The target is the competence protein ComFB from Bacillales.

Target sequence: MTEPILVNVTEEIVHGLVRFLLFGPEYQTFCHCEKCEMEIAAYTLNRLPSNYVSTAEAREEVYNKLNNPIYISLLNKEIIRAIYAVGKSQNHS

Starting nanobody, numbered sequentially rather than by an antibody scheme: QLQLVESGGGLVQAGGSMRLSCAASRNLNRYTVGWHRQAPGKQRELVAKILDFLTVYADSVKGRFTISRDNTKNTVYLQMNSLKVEDTAVYYCAAQRYYSRERYWGQGTQVTVSS

Here is the predicted structure of the unmutated complex.
């Protein structure tokens, strides 16, 4: 038994995918600052259902359930949309 | 903490194929794993990377190289087909946990493509 946690598995997955896509060759001209990365993640997450869990076992279970080609493809599309939506903003310093 | 060991490099004729392996010391769930390469006198460049079911390739290798992952073996592969002399480089495996900016590197494996 591990100590209880409170984690949104959707947020965990989206944050990782945003970094994966944004720091890829297709988006080299987009802003890569932490604020923009967080804005992209927030834009995406606000359009998705959350998946909160309270144990490490449930975290792994839900992660494995969501980590499938259909859902990841949907997330990829939503994140690309978010990159362009946030990228219309001016760069920050 | 995470150790990466590359294997599979060597000498190959142009037009040939080669598969590189990157074995990890622990499970690669939640890691972006990639292959980078560095030719003499050039900067290290991304070749391909994989996270879950998403893959990204450098334009110079699209259609020729395929990155894949076997989570049961904690191993990521780079299948390199239709090799060109220009693919000659030291190939490095890199892994990055996706909530971290820290990146782990392997020691590299030499790939030499001869005409």
């Amino acid at each position: 038994m591990t100590e209880p946690i409170l984690v949104n598995v959707t947020e965990e997955i989206v944050h990782g995918l945003v970094r994966f896509l944004l720091f890829g060759p297709e988006y080299q001209t987009f802003c890569h600052c932490e604020k923009c990365e967080m804005e992209i993640a927030a834009y995406t997450l606000n359009r998705l259902p959350s998946n909160y869990v309270s144990t490490a076992e449930a975290r792994e279970e839900v992660y494995n359930k969501l980590n499938n080609p259909i859902y990841i493809s949907l997330l990829n599309k939503e994140i690309i949309r978010a990159i362009y939506a946030v990228g219309k903003s001016q760069n920050h310093s | 903490q995470l150790q990466l060991v590359e294997s599979g490099g060597g000498l190959v004729q142009a037009g040939g194929s080669m598969r590189l392996s990157c074995a990890a010391s622990r499970n690669l769930n939640r890691y972006t794993v990639g292959w980078h390469r560095q030719a003499p006198g050039k900067q290290r460049e991304l070749v391909a990377k994989i996270l879950d079911f998403l893959t990204v390739y450098a334009d110079s290798v699209k259609g020729r190289f395929t990155i894949s992952r076997d989570n049961t073996k904690n191993t990521v592969y780079l299948q390199m087909n239709s090799l060109k002399v220009e693919d000659t480089a030291v190939y490095y495996c890199a892994a990055q946990r996706y909530y971290s900016r820290e990146r782990y590197w392997g020691q590299g494996t030499q790939v030499t493509v001869s005409s």

None of these binders has been made or assayed; all structures and binding effects are predictions.

## Mutant 1: Y98F

With Y98F, the modelled complex seems more tightly bound. In CDR3, Y98 lies against target E12, I13 and G16. Phenylalanine keeps E12 and G16 but trades I13 for Y63, and binder Y99 gains a hydrogen bond to target E11. Removing the hydroxyl may let the loop settle differently in this design. The mutant becomes the reference, the best design so far, on which the next mutation is made.

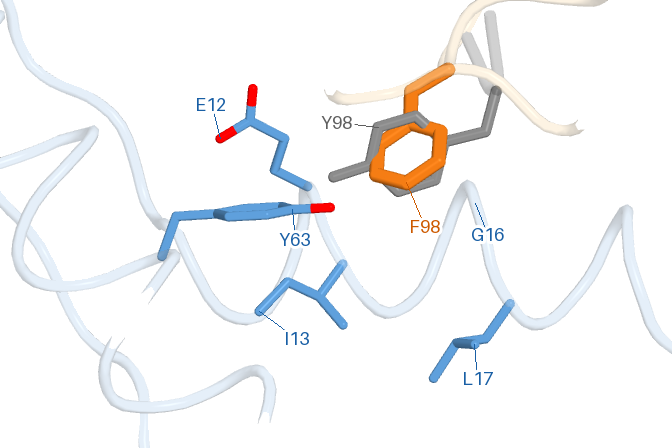
Y98F, with the old side chain in gray, the new one in orange and target E12, I13, G16, L17 and Y63 in blue. Throughout, dashed lines are the polar contacts of just the one model drawn; some don't hold up in repeat predictions, and the text doesn't count them.

## Mutant 2: S100R

Within the binder, the S100R change does not appreciably alter predicted affinity. This CDR3 residue hydrogen bonds to target R19 through its backbone, which arginine does just as serine did. The reference keeps S100.

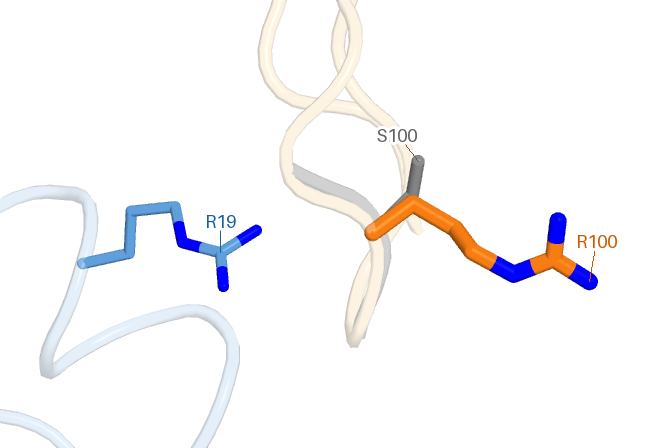
S100R beside target R19.

## Mutant 3: L51N

In terms of predicted binding, L51N is a large improvement over the reference. In CDR2, leucine touches target L17 and F20, whereas asparagine touches only F20. Binder D52 now rests against target Y63 and bonds to N67 through its backbone in place of its earlier N67 contacts, while binder F53 exchanges target N68 for I13. The gain may come from this repositioning of the neighbors. L51N is carried forward.

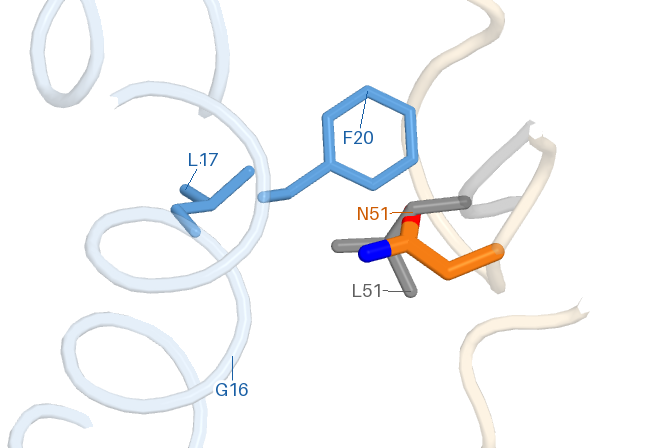
L51N with target G16, L17 and F20.

## Mutant 4: K49F

With K49F, the complex is predicted to be far more loosely bound. The CDR2 lysine lies against target F20 and hydrogen bonds to the backbone of F20 and F23. A phenyl ring cannot donate these bonds, a plausible cause, although the mutant cannot be placed reliably enough to read its contacts. K49 stays.

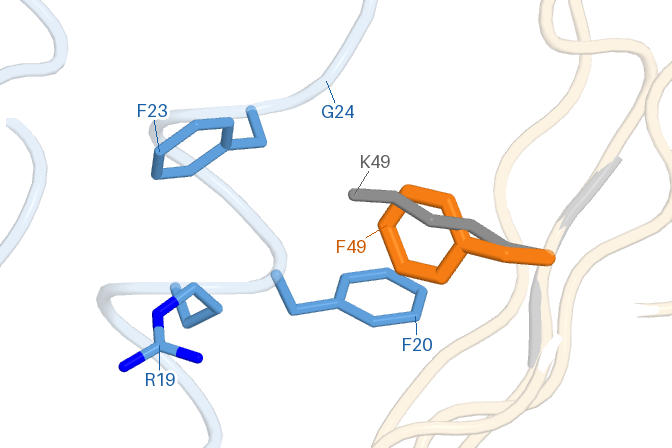
K49F overlaid on the earlier design's pose, with target R19, F20, F23 and G24.

## Mutant 5: T55I

The T55I change leaves the binder's computed affinity about the same. Threonine and isoleucine both only graze target F20, so extra hydrophobicity at this CDR2 position probably has little to act on. The mutation is not kept.

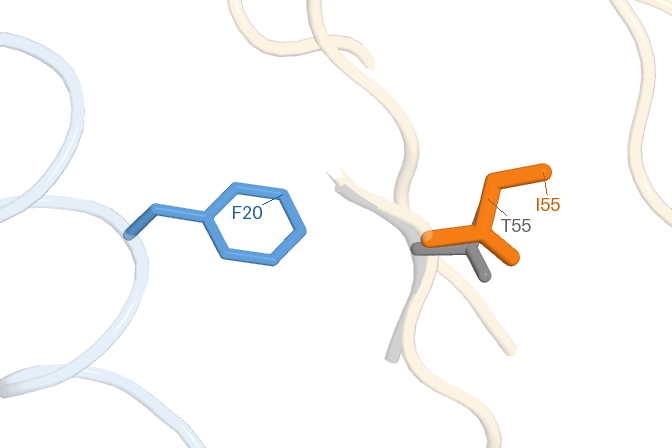
T55I near target F20.

## Mutant 6: F53D

For predicted binding, F53D is a large step backward. The CDR2 ring sits among target I13, L17, Y63, N67 and I72, a mostly hydrophobic patch. No dependable binding geometry emerges for the aspartate mutant; presumably a small charged group fills the patch poorly and is costly to remove from water. The reference retains F53.

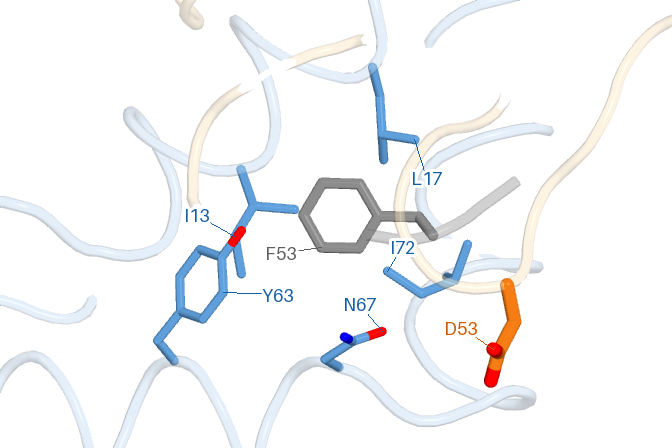
F53D overlaid on the earlier design's pose, with target I13, L17, Y63, N67 and I72.

## Mutant 7: Y99R

With Y99R, the modelled complex seems about as tightly bound. The CDR3 tyrosine hydrogen bonds to target E11 and lies along E11, E12 and H15. Arginine forms a salt bridge with E11 but packs only against H15, and binder Q96 loses its hydrogen bond to target R19. The gains and losses may cancel. Y99 stays.

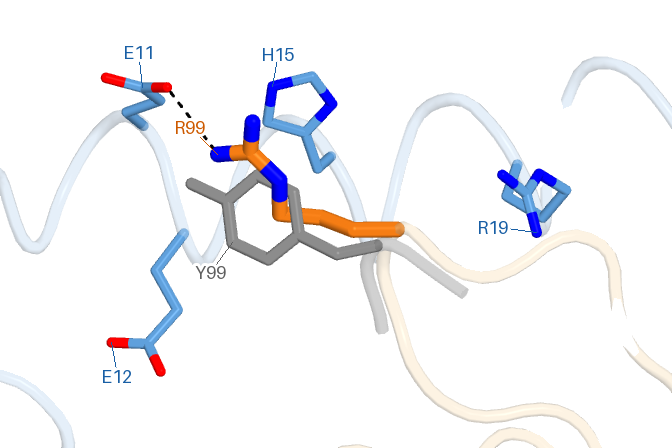
Y99R with target E11, E12, H15 and R19.

## Mutant 8: Y31L

Within the binder, Y31L increases predicted affinity for the target. Neither residue makes a persistent target contact from this CDR1 position, so the effect appears indirect. Binder R97 is no longer close to the like-charged target R59, which may relieve repulsion, but binder Q96 loses its hydrogen bond to target R19. The contacts do not settle the cause. Y31L joins the reference.

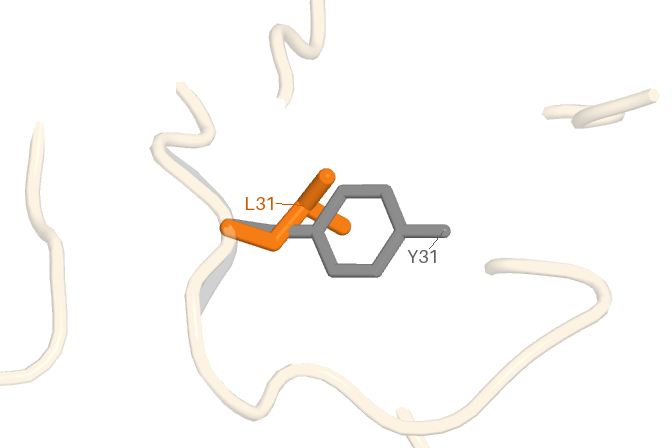
Y31L, with no target residue near enough to draw.

## Mutant 9: K49Y

In terms of modelled binding, K49Y falls far behind the reference. Tyrosine rests on target F20 and F23 but lacks lysine's hydrogen bonds to their backbone, and binder S100 loses its bond to target R19. New contacts from binder F98 to target Y63 and from binder R103 to target F23 do not compensate, nor does separating binder R101 from R19. Together with K49F, this suggests that aromatic packing cannot replace the lysine's bonds. The mutation is dropped.

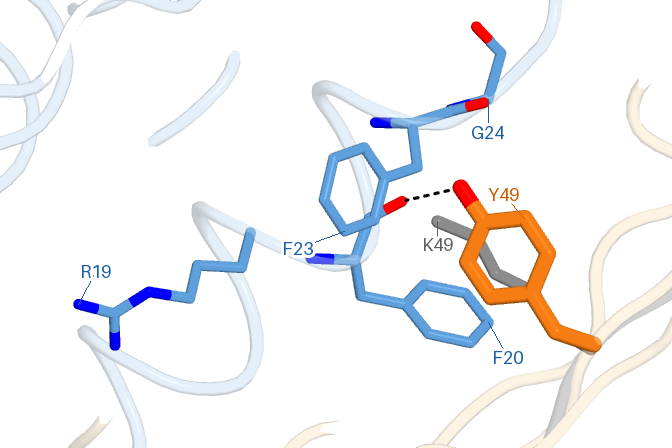
K49Y with target R19, F20, F23 and G24.

## Mutant 10: Q96S

With Q96S, the complex is expected to hold together about as well. Glutamine in CDR3 leans on target R19, while the shorter serine scarcely reaches it, so this side-chain contact seems to contribute little. The reference keeps Q96.

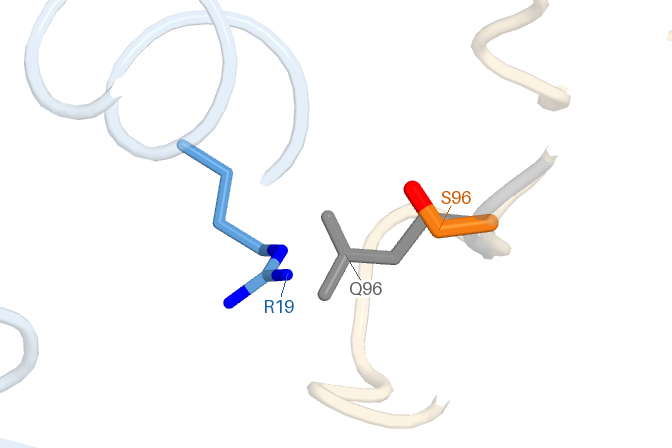
Q96S near target R19.

## Mutant 11: Y99F

The Y99F change has no clear effect on the binder's predicted affinity. Phenylalanine gives up the hydrogen bond to target E11 but lies against E11, E12 and H15. The hydroxyl therefore appears dispensable. The reference is unchanged.

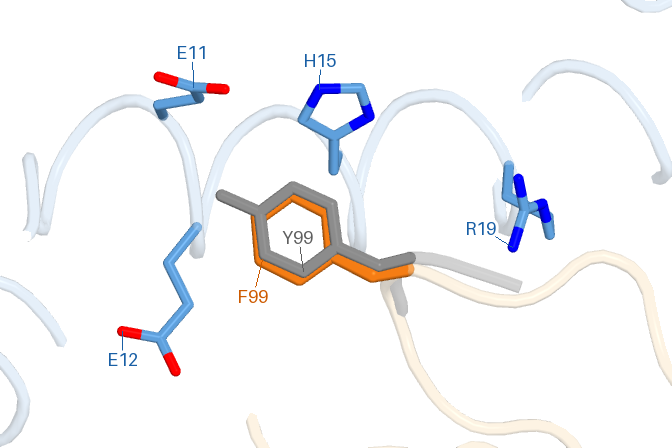
Y99F with target E11, E12, H15 and R19.

## Mutant 12: R103N

In terms of computed binding, R103N is neither a gain nor a loss. Neither side chain consistently engages the target from this CDR3 position, which probably explains why removing the charge matters little. R103 stays.

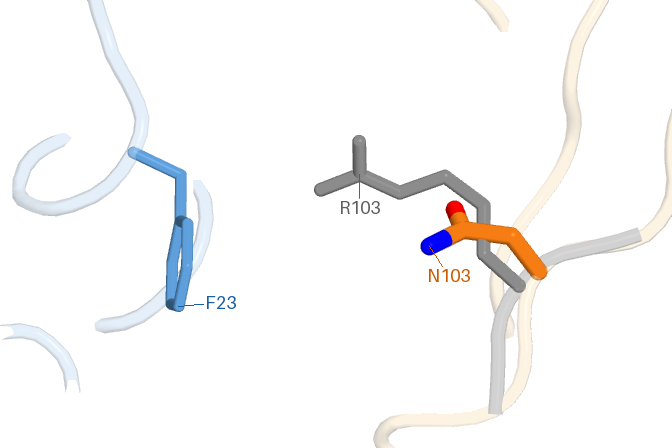
R103N with target F23.

## Mutant 13: T32K

With T32K, the modelled complex seems much more loosely bound. The small CDR1 threonine sits against target F20. Lysine preserves that contact but brings a positive charge near target R19, and the backbone hydrogen bond from binder S100 to R19 disappears. Repulsion and added bulk may disturb an arginine that CDR3 holds. The mutation is discarded.

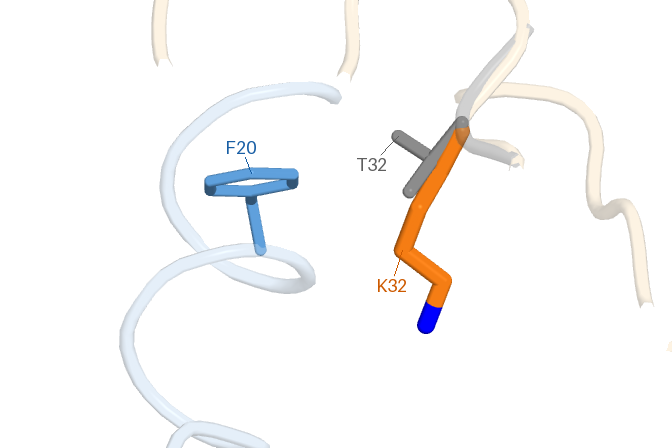
T32K beside target F20.

## Mutant 14: I50Y

Within the binder, the I50Y change decreases predicted affinity. Both side chains make only marginal contact with target F20, so the interface contacts do not explain the loss. An effect of the larger ring on the shape of CDR2 is possible but unconfirmed. I50 is retained.

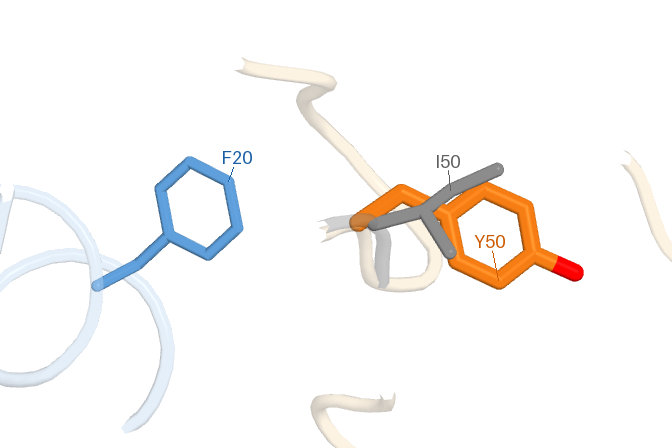
I50Y near target F20.

## Mutant 15: R30Y

For predicted binding, R30Y is a major step backward. The CDR1 arginine forms salt bridges with target E12 and E60 and touches Y63, despite lying near target R59. Tyrosine hydrogen bonds to E12 and R59 and still touches Y63, but has no charge to pair with the glutamates. The salt bridges apparently outweigh both the nearby repulsion and these replacement contacts. R30 stays.

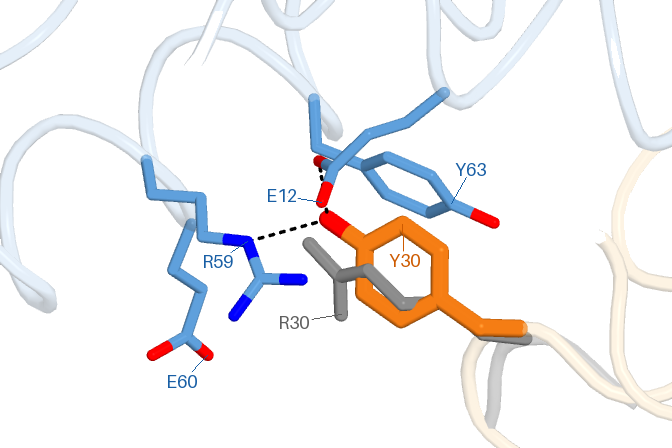
R30Y with target E12, R59, E60 and Y63.

## Mutant 16: F98R

With F98R, the computed complex seems more loosely bound. Phenylalanine covers target G16 and bonds through its backbone to R19. Arginine keeps G16 and gains a salt bridge with target E12, but loses the R19 bond and approaches target R59. Binder R30 and Q96 also lose packing against E12 and R19, respectively, while binder K62 gains a salt bridge with target E26. The new arginine may be repelled by R59 and compete with R30 for E12. F98 is retained.

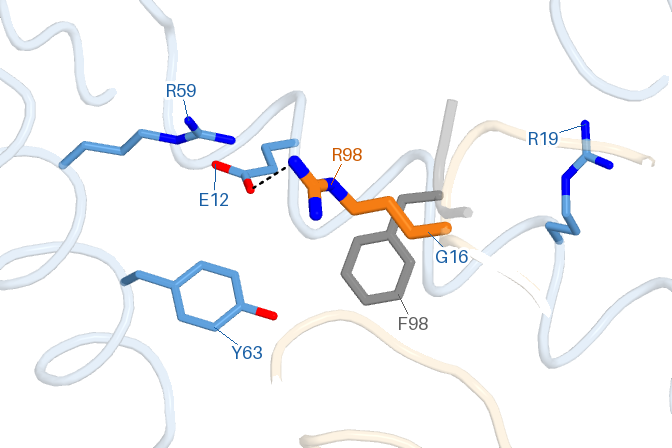
F98R with target E12, G16, R19, R59 and Y63.

## Mutant 17: R103M

The R103M change does not noticeably alter the binder's expected affinity. Methionine, like arginine, finds no lasting target contact, so a hydrophobic side chain seems to offer no more here than the polar asparagine. The reference stands.

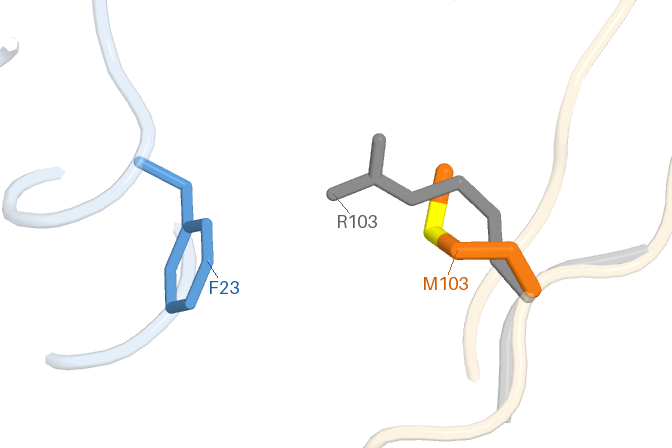
R103M with target F23.

## Mutant 18: F98Y

In terms of predicted binding, F98Y is roughly level with the reference. Tyrosine preserves the contact with target G16 and the backbone bond to R19, and adds a hydrogen bond to target Y63. This reverses the first mutation without a matching loss, so phenylalanine's earlier advantage may depend on context, which now includes L51N and Y31L. The reference keeps F98.

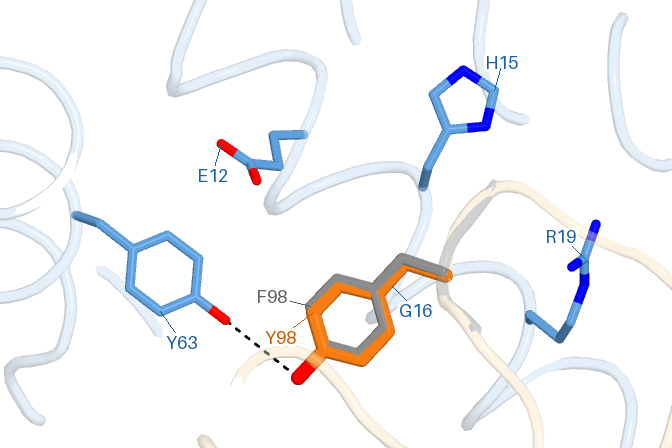
F98Y with target E12, H15, G16, R19 and Y63.

## Mutant 19: Q96P

With Q96P, the modelled complex seems far more loosely bound. Proline touches target F23 where glutamine touched R19. Binder F98 leaves target G16, binder Y99 trades target E12 for E34, and binder R101 moves away from R19 and against target H32. Since serine is tolerated here, proline's constrained backbone probably does the damage by reshaping CDR3. The mutation is not kept.

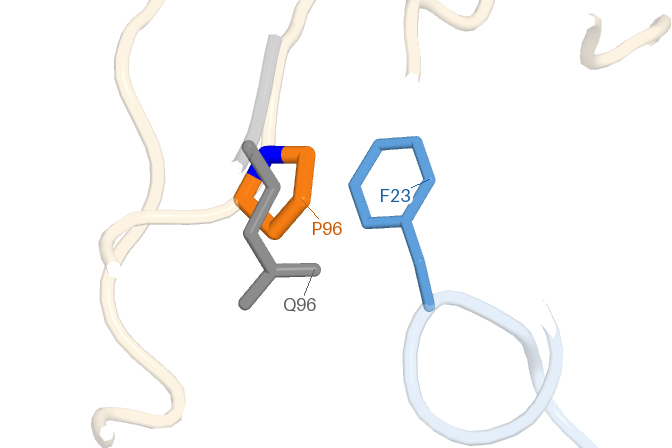
Q96P with target F23, the old binder overlaid on the new pose.

## Final design and target preferences

The best design is Y31L/L51N/Y98F, which is predicted to bind far better than the starting nanobody and has a confidently modelled interface.

Final sequence: QLQLVESGGGLVQAGGSMRLSCAASRNLNRLTVGWHRQAPGKQRELVAKINDFLTVYADSVKGRFTISRDNTKNTVYLQMNSLKVEDTAVYYCAAQRFYSRERYWGQGTQVTVSS

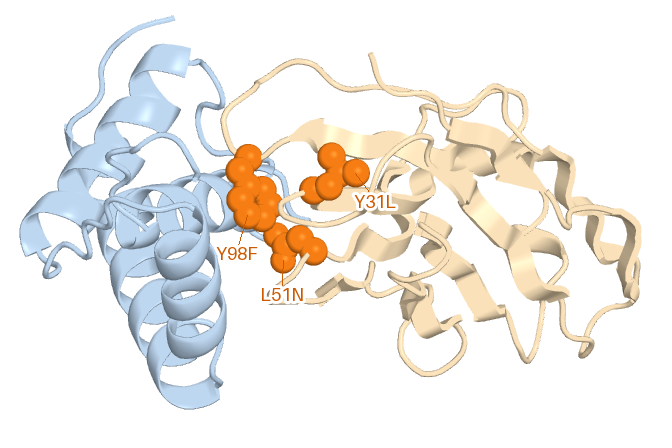
The final complex, with the target in pale blue, the binder in pale orange and the side chains of Y31L/L51N/Y98F as orange spheres.

The predictions favor a binder that combines hydrophobic coverage with precisely placed polar groups. Position 53 suits a large nonpolar side chain such as phenylalanine, facing target I13, L17, Y63 and I72. Position 49 favors lysine, which bonds to the target backbone at F20 and F23, and position 30 favors arginine, paired with target E12 and E60. Binder T32, N51, L54 and V56 surround target F20, although the last two are never varied. Asparagine at 51 brings the largest predicted gain, possibly by seating its neighbors better, and leucine is preferred to tyrosine at 31 without direct contact.

In CDR3, the models favor an aromatic residue at 98 over target G16 and a backbone able to hydrogen bond to target R19. Binder positions 55, 99, 100 and 103 tolerate the substitutions tried, as 96 tolerates serine, but none of these improves predicted binding.

The predictions argue against aromatic residues at binder positions 30, 49 and 50, aspartate at 53 and proline at 96. They also disfavor added positive charge at 32 or 98, where it comes close to target R19 or R59. New contacts alone are a poor guide, since several mutants acquire them while losing hydrogen bonds or salt bridges that appear to matter more.